# Fitting a nanobody to the helices of an ANTAR domain protein

A helical surface with small nonpolar side chains next to charged ones poses a chemical problem. A binder has to cover the nonpolar part closely without stranding polar groups away from water. Here that surface belongs to an ANTAR domain-containing protein from Microbacteriaceae, possibly a single domain of it, and the binder is a nanobody.

Target sequence: MPESSGAGTAAQRDQPLTEDHQMTEAQKVADIIARTSTEFSGRAEAMISATLIARFAESGLDISSVEAARVAHDIALAPKLRDTLDD

Starting nanobody: QVQLVESGGGLVQAGGSLRLSCTASGRTFILKQRAWFRQAPGKEREFLATVNWDTGNTYYMDSVKGRFTISRDKGKNTVYLQMDSLKPEDTAVYYCTAFSPSRADLAYWGQGTQVTVSS

A model of the two together, with the target as the first chain:
């Protein structure tokens, strides 16, 4: 007689969806990095850094000099996926 | 259509100061970021500092923070880089840039001005 009672007791979770209309900081960060990666992949690292910093500032976000350089480095070295997978 | 002209470079002793100027002409209203870069011989270009044209908000890379100051004069369409406590390692060609962070294809560069810091 292994009967779990009532649907009402089974794992009823009351988790409201939290963020309604505004992007979280994490979402803004991810959006900026993704857009910049798409637009600047393989370009000069210094220009990518300047662009990241400007975009973060426009969104009211701070980014450290070290982190901007690190992200820009990764974007500058990222292969263009379509071009590198042509073979 | 957009031209940037740097000036103010030259030879200076270590510990000295220089002020670089960059005057823009043409249709610059969308180019809301102005920035300074430099390139030492055999090295890649290095981003140094940027200022938002409308707000005046500034950002400095750690390598120059506290020694360099970026500013702008909207009436002259000019951005400045005040460089203090200069070191031989600051020897480079300095470039100004005007760019739009919203439009990746809108970036303009000056021809560069040489700064040489002797010890």
């Amino acid at each position: 007689m292994p009967e779990s009672s009532g649907a009402g007791t089974a794992a009823q979770r009351d988790q409201p969806l939290t963020e309604d209309h505004q992007m979280t900081e994490a979402q803004k960060v991810a959006d900026i990095i993704a857009r910049t990666s798409t637009e600047f992949s393989g370009r000069a690292e210094a220009m990518i850094s300047a662009t990241l910093i400007a975009r973060f500032a426009e969104s009211g976000l701070d980014i450290s000099s070290v982190e901007a350089a690190r992200v820009a480095h990764d974007i500058a070295l990222a292969p263009k996926l379509r071009d590198t997978l042509d073979d | 259509q957009v031209q940037l002209v740097e000036s103010g470079g030259g030879l200076v002793q270590a510990g000295g100061s220089l002020r670089l100027s960059c005057t823009a002409s043409g249709r610059t209203f969308i180019l809301k970021q102005r920035a300074w870069f430099r390139q030492a011989p055999g090295k890649e270009r290095e981003f140094l500092a940027t200022v938002n044209w409308d707000t005046g908000n500034t950002y400095y890379m750690d390598s120059v923070k506290g020694r360099f100051t970026i500013s702008r004069d909207k009436g002259k369409n000019t951005v400045y880089l005040q460089m203090d406590s200069l070191k031989p390692e600051d020897t480079a060609v300095y470039y100004c840039t005007a760019f739009s962070p919203s439009r990746a294809d809108l970036a303009y560069w000056g021809q560069g001005t040489q700064v040489t810091v002797s010890s």

Residues are numbered sequentially along each chain, not by an antibody scheme. All structures and changes in binding here are computed from modelled interfaces, not measured.

At the start, the nanobody's framework residues Phe37, Phe47 and Trp109, with Phe99 of CDR3, cover the target's Ala46, Met47, Ala50, Ile53 and Ala54. The binder's Met61 and Asp62 meet target Ser65. Each variant is built on the best design so far, the incumbent, and compared with it. All mutations are in the nanobody.

## Tyr59→Ser

Tyr59, in CDR2, rests against the target's Ile53 and hydrogen-bonds to the backbone of its Ile63 and Ser65. Can a small polar residue stand in?

Prediction: The calculation strongly disfavors serine, and the starting design stays. No reliable binding pose emerges. Serine probably offers too little nonpolar surface to Ile53.

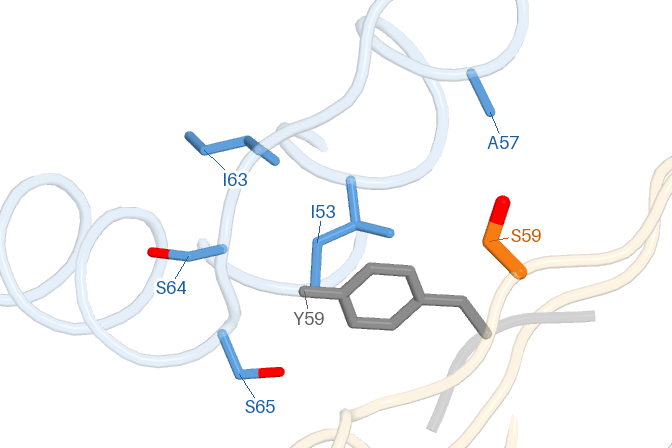
Tyr59→Ser is shown with the old side chain in gray, the new one in orange, and target residues, including Ile53, Ile63 and Ser65, in blue. Only one of the repeated predictions is pictured each time, with dashes for its possible hydrogen bonds; only those that persist from model to model count as bonds in the text.

## Tyr59→Ala

Alanine replaces the same ring with a methyl group. What does that mean for the contact with target Ile53?

Prediction: This mutation is expected to hurt badly and is dropped. The model again cannot place the nanobody with confidence, perhaps because a methyl group is too short to cover Ile53.

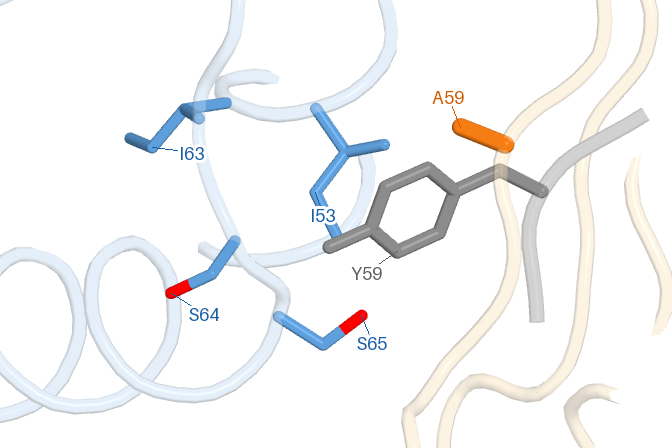
Tyr59→Ala is drawn with target Ile53, Ile63, Ser64 and Ser65.

## Ser102→Asp

Ser102, in CDR3, makes no consistent contact with the target. What happens when it becomes negatively charged?

Prediction: Aspartate is favored by the calculation, and this variant becomes the incumbent. Asp102 lies near the target's Glu58, a like charge, while the binder's Pro101 stops packing against Glu58. These contacts do not explain the gain. An effect on the loop's shape is one possibility.

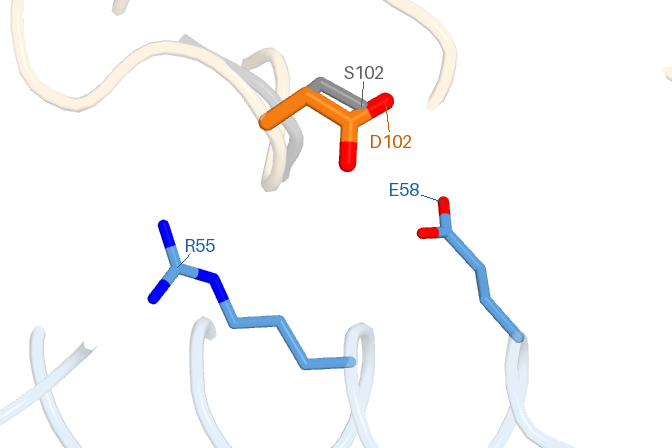
Ser102→Asp appears alongside target Arg55 and Glu58.

## Pro101→Lys

Pro101, in CDR3, touches target Ala54 and makes a backbone hydrogen bond with Arg55. How does a long, positively charged side chain fare here?

Prediction: Lysine is expected to hurt a great deal, so proline stays. The pose becomes uncertain. Proline may hold the loop in shape for that hydrogen bond, whereas lysine loosens the backbone and could bring a positive charge near Arg55.

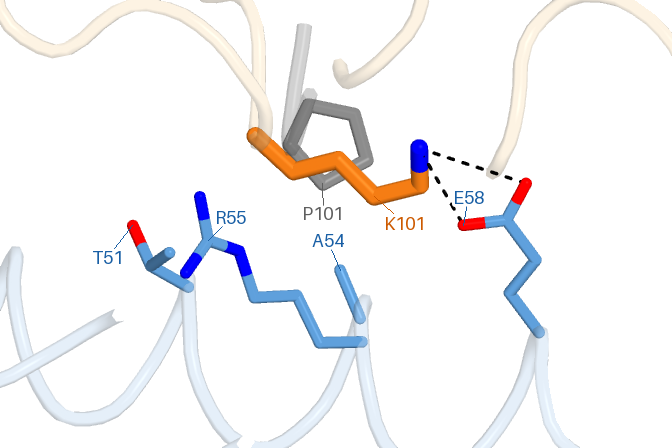
Pro101→Lys is shown with target Thr51, Ala54, Arg55 and Glu58.

## Tyr59→Leu

In the incumbent, Tyr59 still leans on target Ile53, though its hydrogen bonds no longer appear. Can leucine supply that nonpolar contact?

Prediction: Leucine is strongly disfavored and is not kept. With no dependable pose, there are no new contacts to explain why, but the result suggests that nonpolar character alone is insufficient.

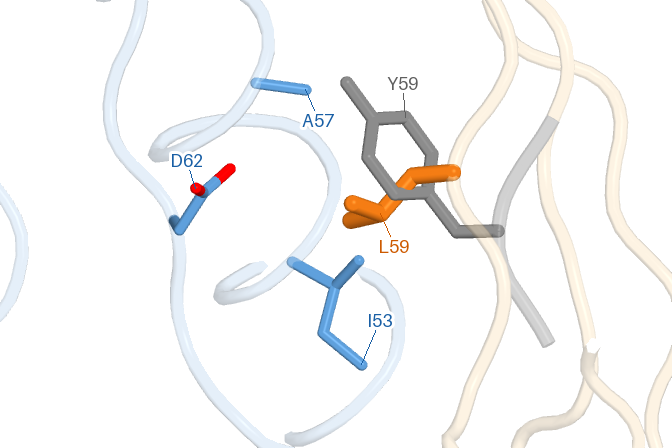
Tyr59→Leu is drawn with the target's Ile53, Ala57 and Asp62.

## Ala107→Pro

Ala107, in CDR3, only grazes target Met47. What does a proline ring do in its place?

Prediction: The calculation disfavors it by a wide margin, and alanine remains. Pro107 does pack against Met47, so the cost probably lies elsewhere. Proline removes a backbone NH and restricts backbone angles, which may distort the base of the loop.

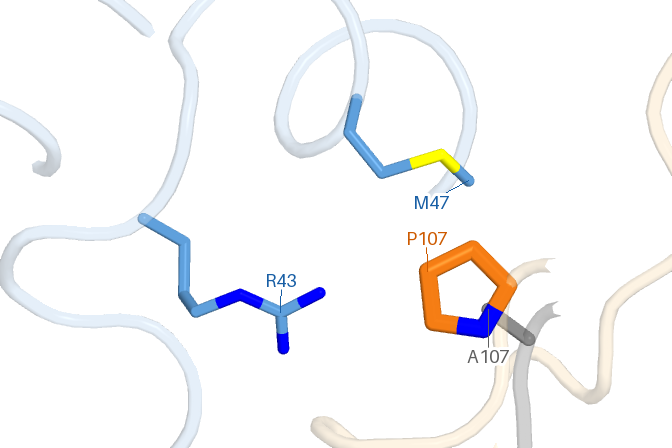
Ala107→Pro is shown beside target Arg43 and Met47.

## Asp102→Pro

The binder's Asp102 sits close to the negative charge of target Glu58. What follows from exchanging it for uncharged proline?

Prediction: Proline is expected to hurt severely, and the incumbent stands. The model finds no convincing arrangement for the complex. A second proline directly after Pro101 may force CDR3 into an unsuitable shape.

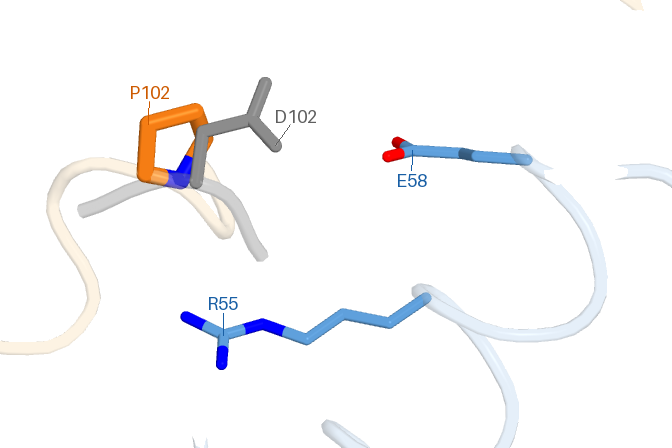
Asp102→Pro, laid onto the earlier design's pose, is shown with target Arg55 and Glu58.

## Asp102→Phe

Phenylalanine also removes the like charge next to target Glu58. How does an aromatic ring compare with aspartate?

Prediction: It is disfavored by the calculation, though less heavily than proline, and Asp102 is retained. Phe102 packs against Glu58, and the binder's Asn52 gains a hydrogen bond to that glutamate. The added contacts do not account for the loss, although a nonpolar ring may be a poor match for this charged patch.

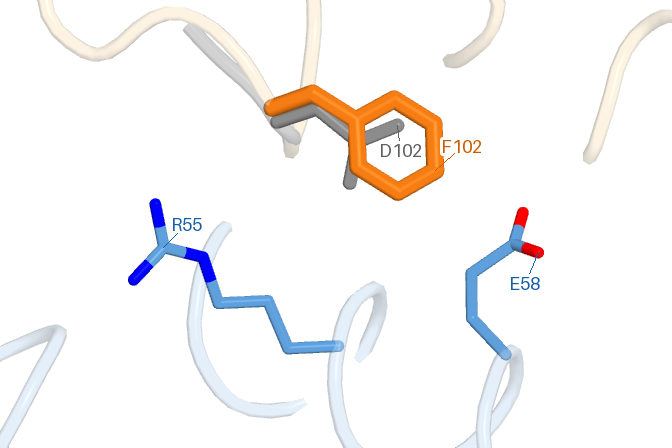
Asp102→Phe appears with target Arg55 and Glu58.

## Ala107→Leu

The binder's Ala107 lies just within reach of target Met47. What is the effect of a larger nonpolar side chain?

Prediction: Leucine is expected to hurt considerably and is discarded. No trustworthy pose results, leaving the cause unclear. Its branched end may be awkward to accommodate beside Met47.

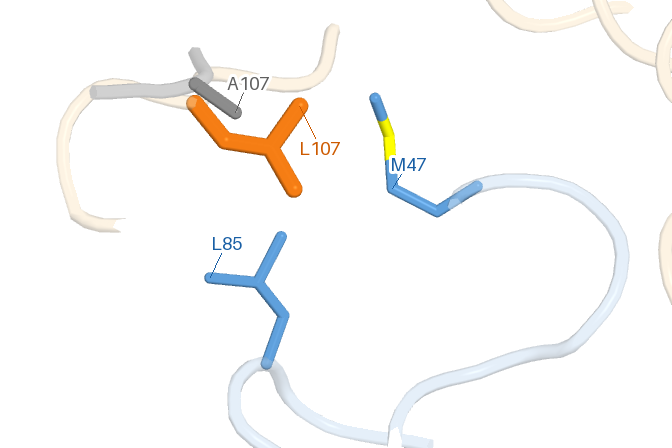
Ala107→Leu is drawn with target Met47 and Leu85.

## Tyr59→Val

Valine is compact and branches next to the backbone. Can it take over from the binder's Tyr59 against target Ile53?

Prediction: The calculation finds little difference, so the incumbent keeps its tyrosine. Val59 preserves the contact with Ile53, suggesting that an aromatic ring is not essential. Valine's preference for β-strands might explain why it is tolerated where leucine is not, but the contacts leave this open.

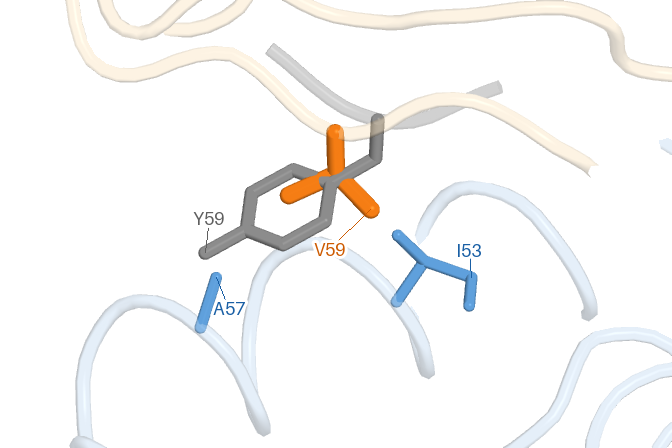
Tyr59→Val is shown next to target Ile53 and Ala57.

## Gln33→His

Gln33, in CDR1, lies against target Ala54. How does a small polar ring behave there?

Prediction: Histidine is strongly disfavored by the calculation and is set aside. His33 keeps the Ala54 contact and hydrogen-bonds to target Glu58, as does the binder's Asn52. The contacts give no clear reason for the loss, and extra hydrogen bonds evidently do not guarantee a better prediction.

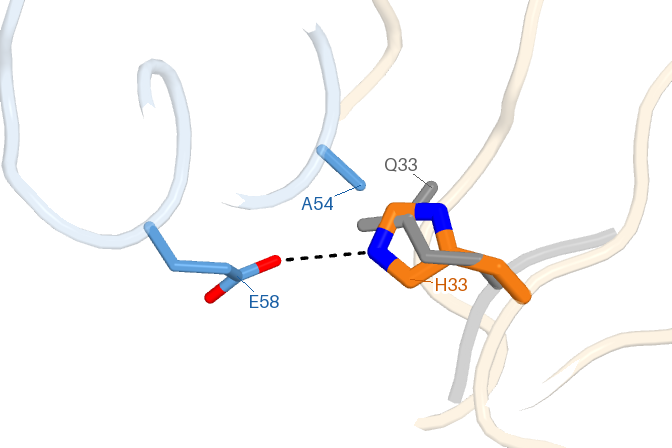
Gln33→His is drawn with target Ala54 and Glu58.

## Thr50→Asp

Thr50, in the binder's CDR2, brushes target Ile53. What does a carboxylate do at this position?

Prediction: Aspartate is expected to hurt greatly, so threonine stays. The model cannot settle on a pose. A likely reason is that the charge would have to shed water against a nonpolar surface with no partner to compensate.

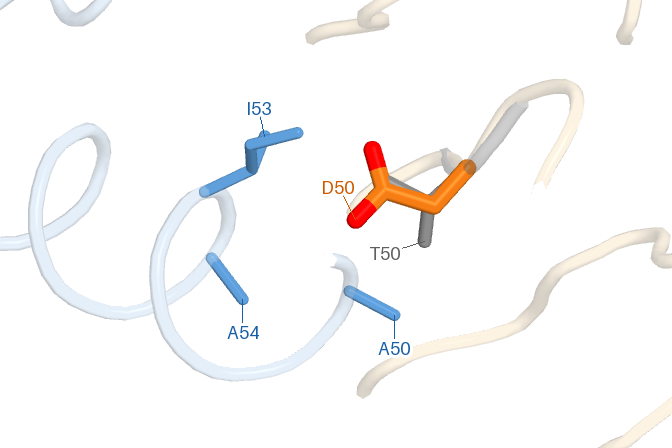
Thr50→Asp, overlaid on the earlier design's pose, is shown with target Ala50, Ile53 and Ala54.

## Gln33→Trp

Tryptophan puts a broad double ring where the binder's Gln33 meets target Ala54. How does the site respond?

Prediction: The mutation is expected to help, and this variant, still carrying Asp102, becomes the incumbent. Trp33 spans the target's Ala54, Ala57 and Glu58 and hydrogen-bonds to Glu58. Elsewhere, the binder's Pro101 gains packing with target Arg55, while its Asp62 loses packing with Ser65. Since histidine also bonds to Glu58, the advantage probably comes from covering more of the helix, where small alanines leave room for a flat ring.

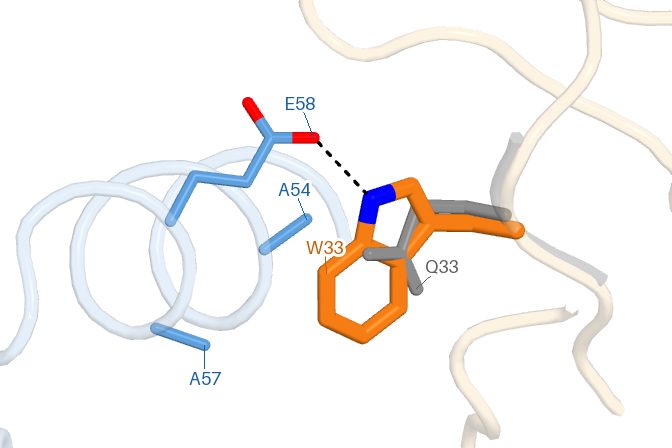
Gln33→Trp is shown with target Ala54, Ala57 and Glu58.

## Tyr59→Gln

The binder's Tyr59 now contacts both Ile53 and Ala57 of the target. Can a flexible amide side chain serve instead?

Prediction: The calculation heavily disfavors glutamine, and tyrosine remains. Gln59 touches Ile53 but not Ala57. The binder's Phe47 also loses contact with target Ser49, and its Asp62 loses a hydrogen bond to Ser65. A polar side chain may seat poorly on this nonpolar patch and shift the neighboring framework.

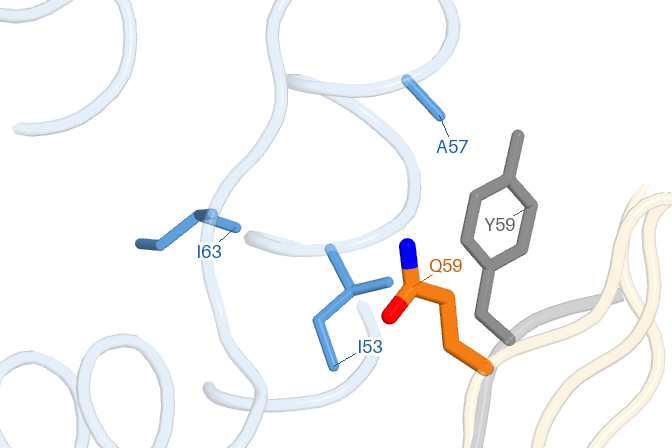
Tyr59→Gln appears with target Ile53, Ala57 and Ile63.

## Ala107→Gln

In the current incumbent, the binder's Ala107 packs against target Met47. What does a longer, polar side chain change?

Prediction: Glutamine is expected to be roughly neutral and is not adopted. It keeps the Met47 contact, perhaps because its flexible chain can turn the amide toward water. Proline and leucine were tried before Trp33 was present, so the comparison with them is imperfect.

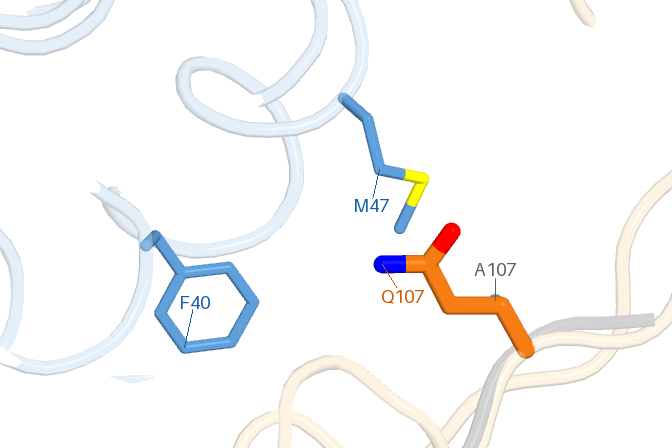
Ala107→Gln is drawn with target Phe40 and Met47.

## Asp54→Ser

The binder's Asp54, in CDR2, has no lasting contact with the target. Does removing its charge matter?

Prediction: The calculation is essentially indifferent, and the incumbent is unchanged. Ser54 makes no regular contact either, consistent with a position outside the interface.

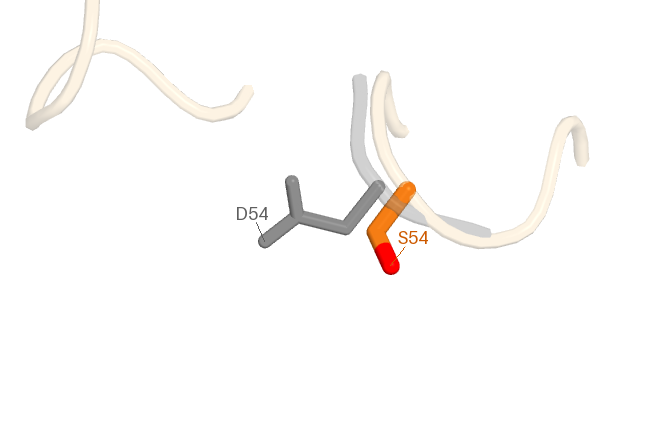
Asp54→Ser is shown with no target residue near enough to be drawn.

## What this target wants from a binder

The best design carries Gln33→Trp/Ser102→Asp. The calculation favors it strongly over the starting nanobody and models its interface with confidence.

Final nanobody: QVQLVESGGGLVQAGGSLRLSCTASGRTFILKWRAWFRQAPGKEREFLATVNWDTGNTYYMDSVKGRFTISRDKGKNTVYLQMDSLKPEDTAVYYCTAFSPDRADLAYWGQGTQVTVSS

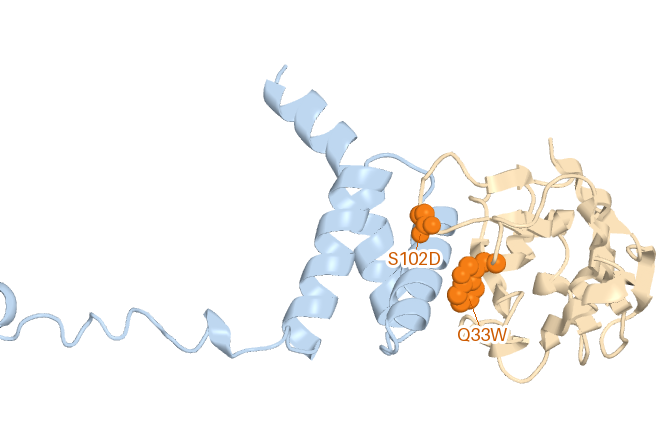
The whole final complex shows the target in pale blue, the binder in pale orange, and the side chains that differ from the start as orange spheres.

The predictions favor broad nonpolar coverage of the target's helix from Ala46 to Ala57. The binder's Phe37, Phe47, Phe99 and Trp109 cover the end around Ala46, Met47 and Ala50. Its Ala104 touches Phe40 and Arg43, while Met61 and Asp62 hold Ser65. None of these binder positions is varied, so their roles are inferred from contacts alone.

Among the mutated binder positions, the predictions favor tryptophan at 33, covering target Ala54 and Ala57 while bonding to Glu58. Position 59 needs a well-fitting contact with Ile53, which tyrosine or valine provides. Proline suits 101, against Ala54 and Arg55, and aspartate is preferred at 102 despite the nearby Glu58. Position 107 accepts alanine or glutamine beside Met47.

The predictions argue against histidine at 33, aspartate at 50, lysine at 101, and serine, alanine, leucine or glutamine at 59. They also discourage proline or phenylalanine at 102 and proline or leucine at 107. An added contact is not enough on this surface: the side chain appears to need a shape that suits both the target's helix and its own loop.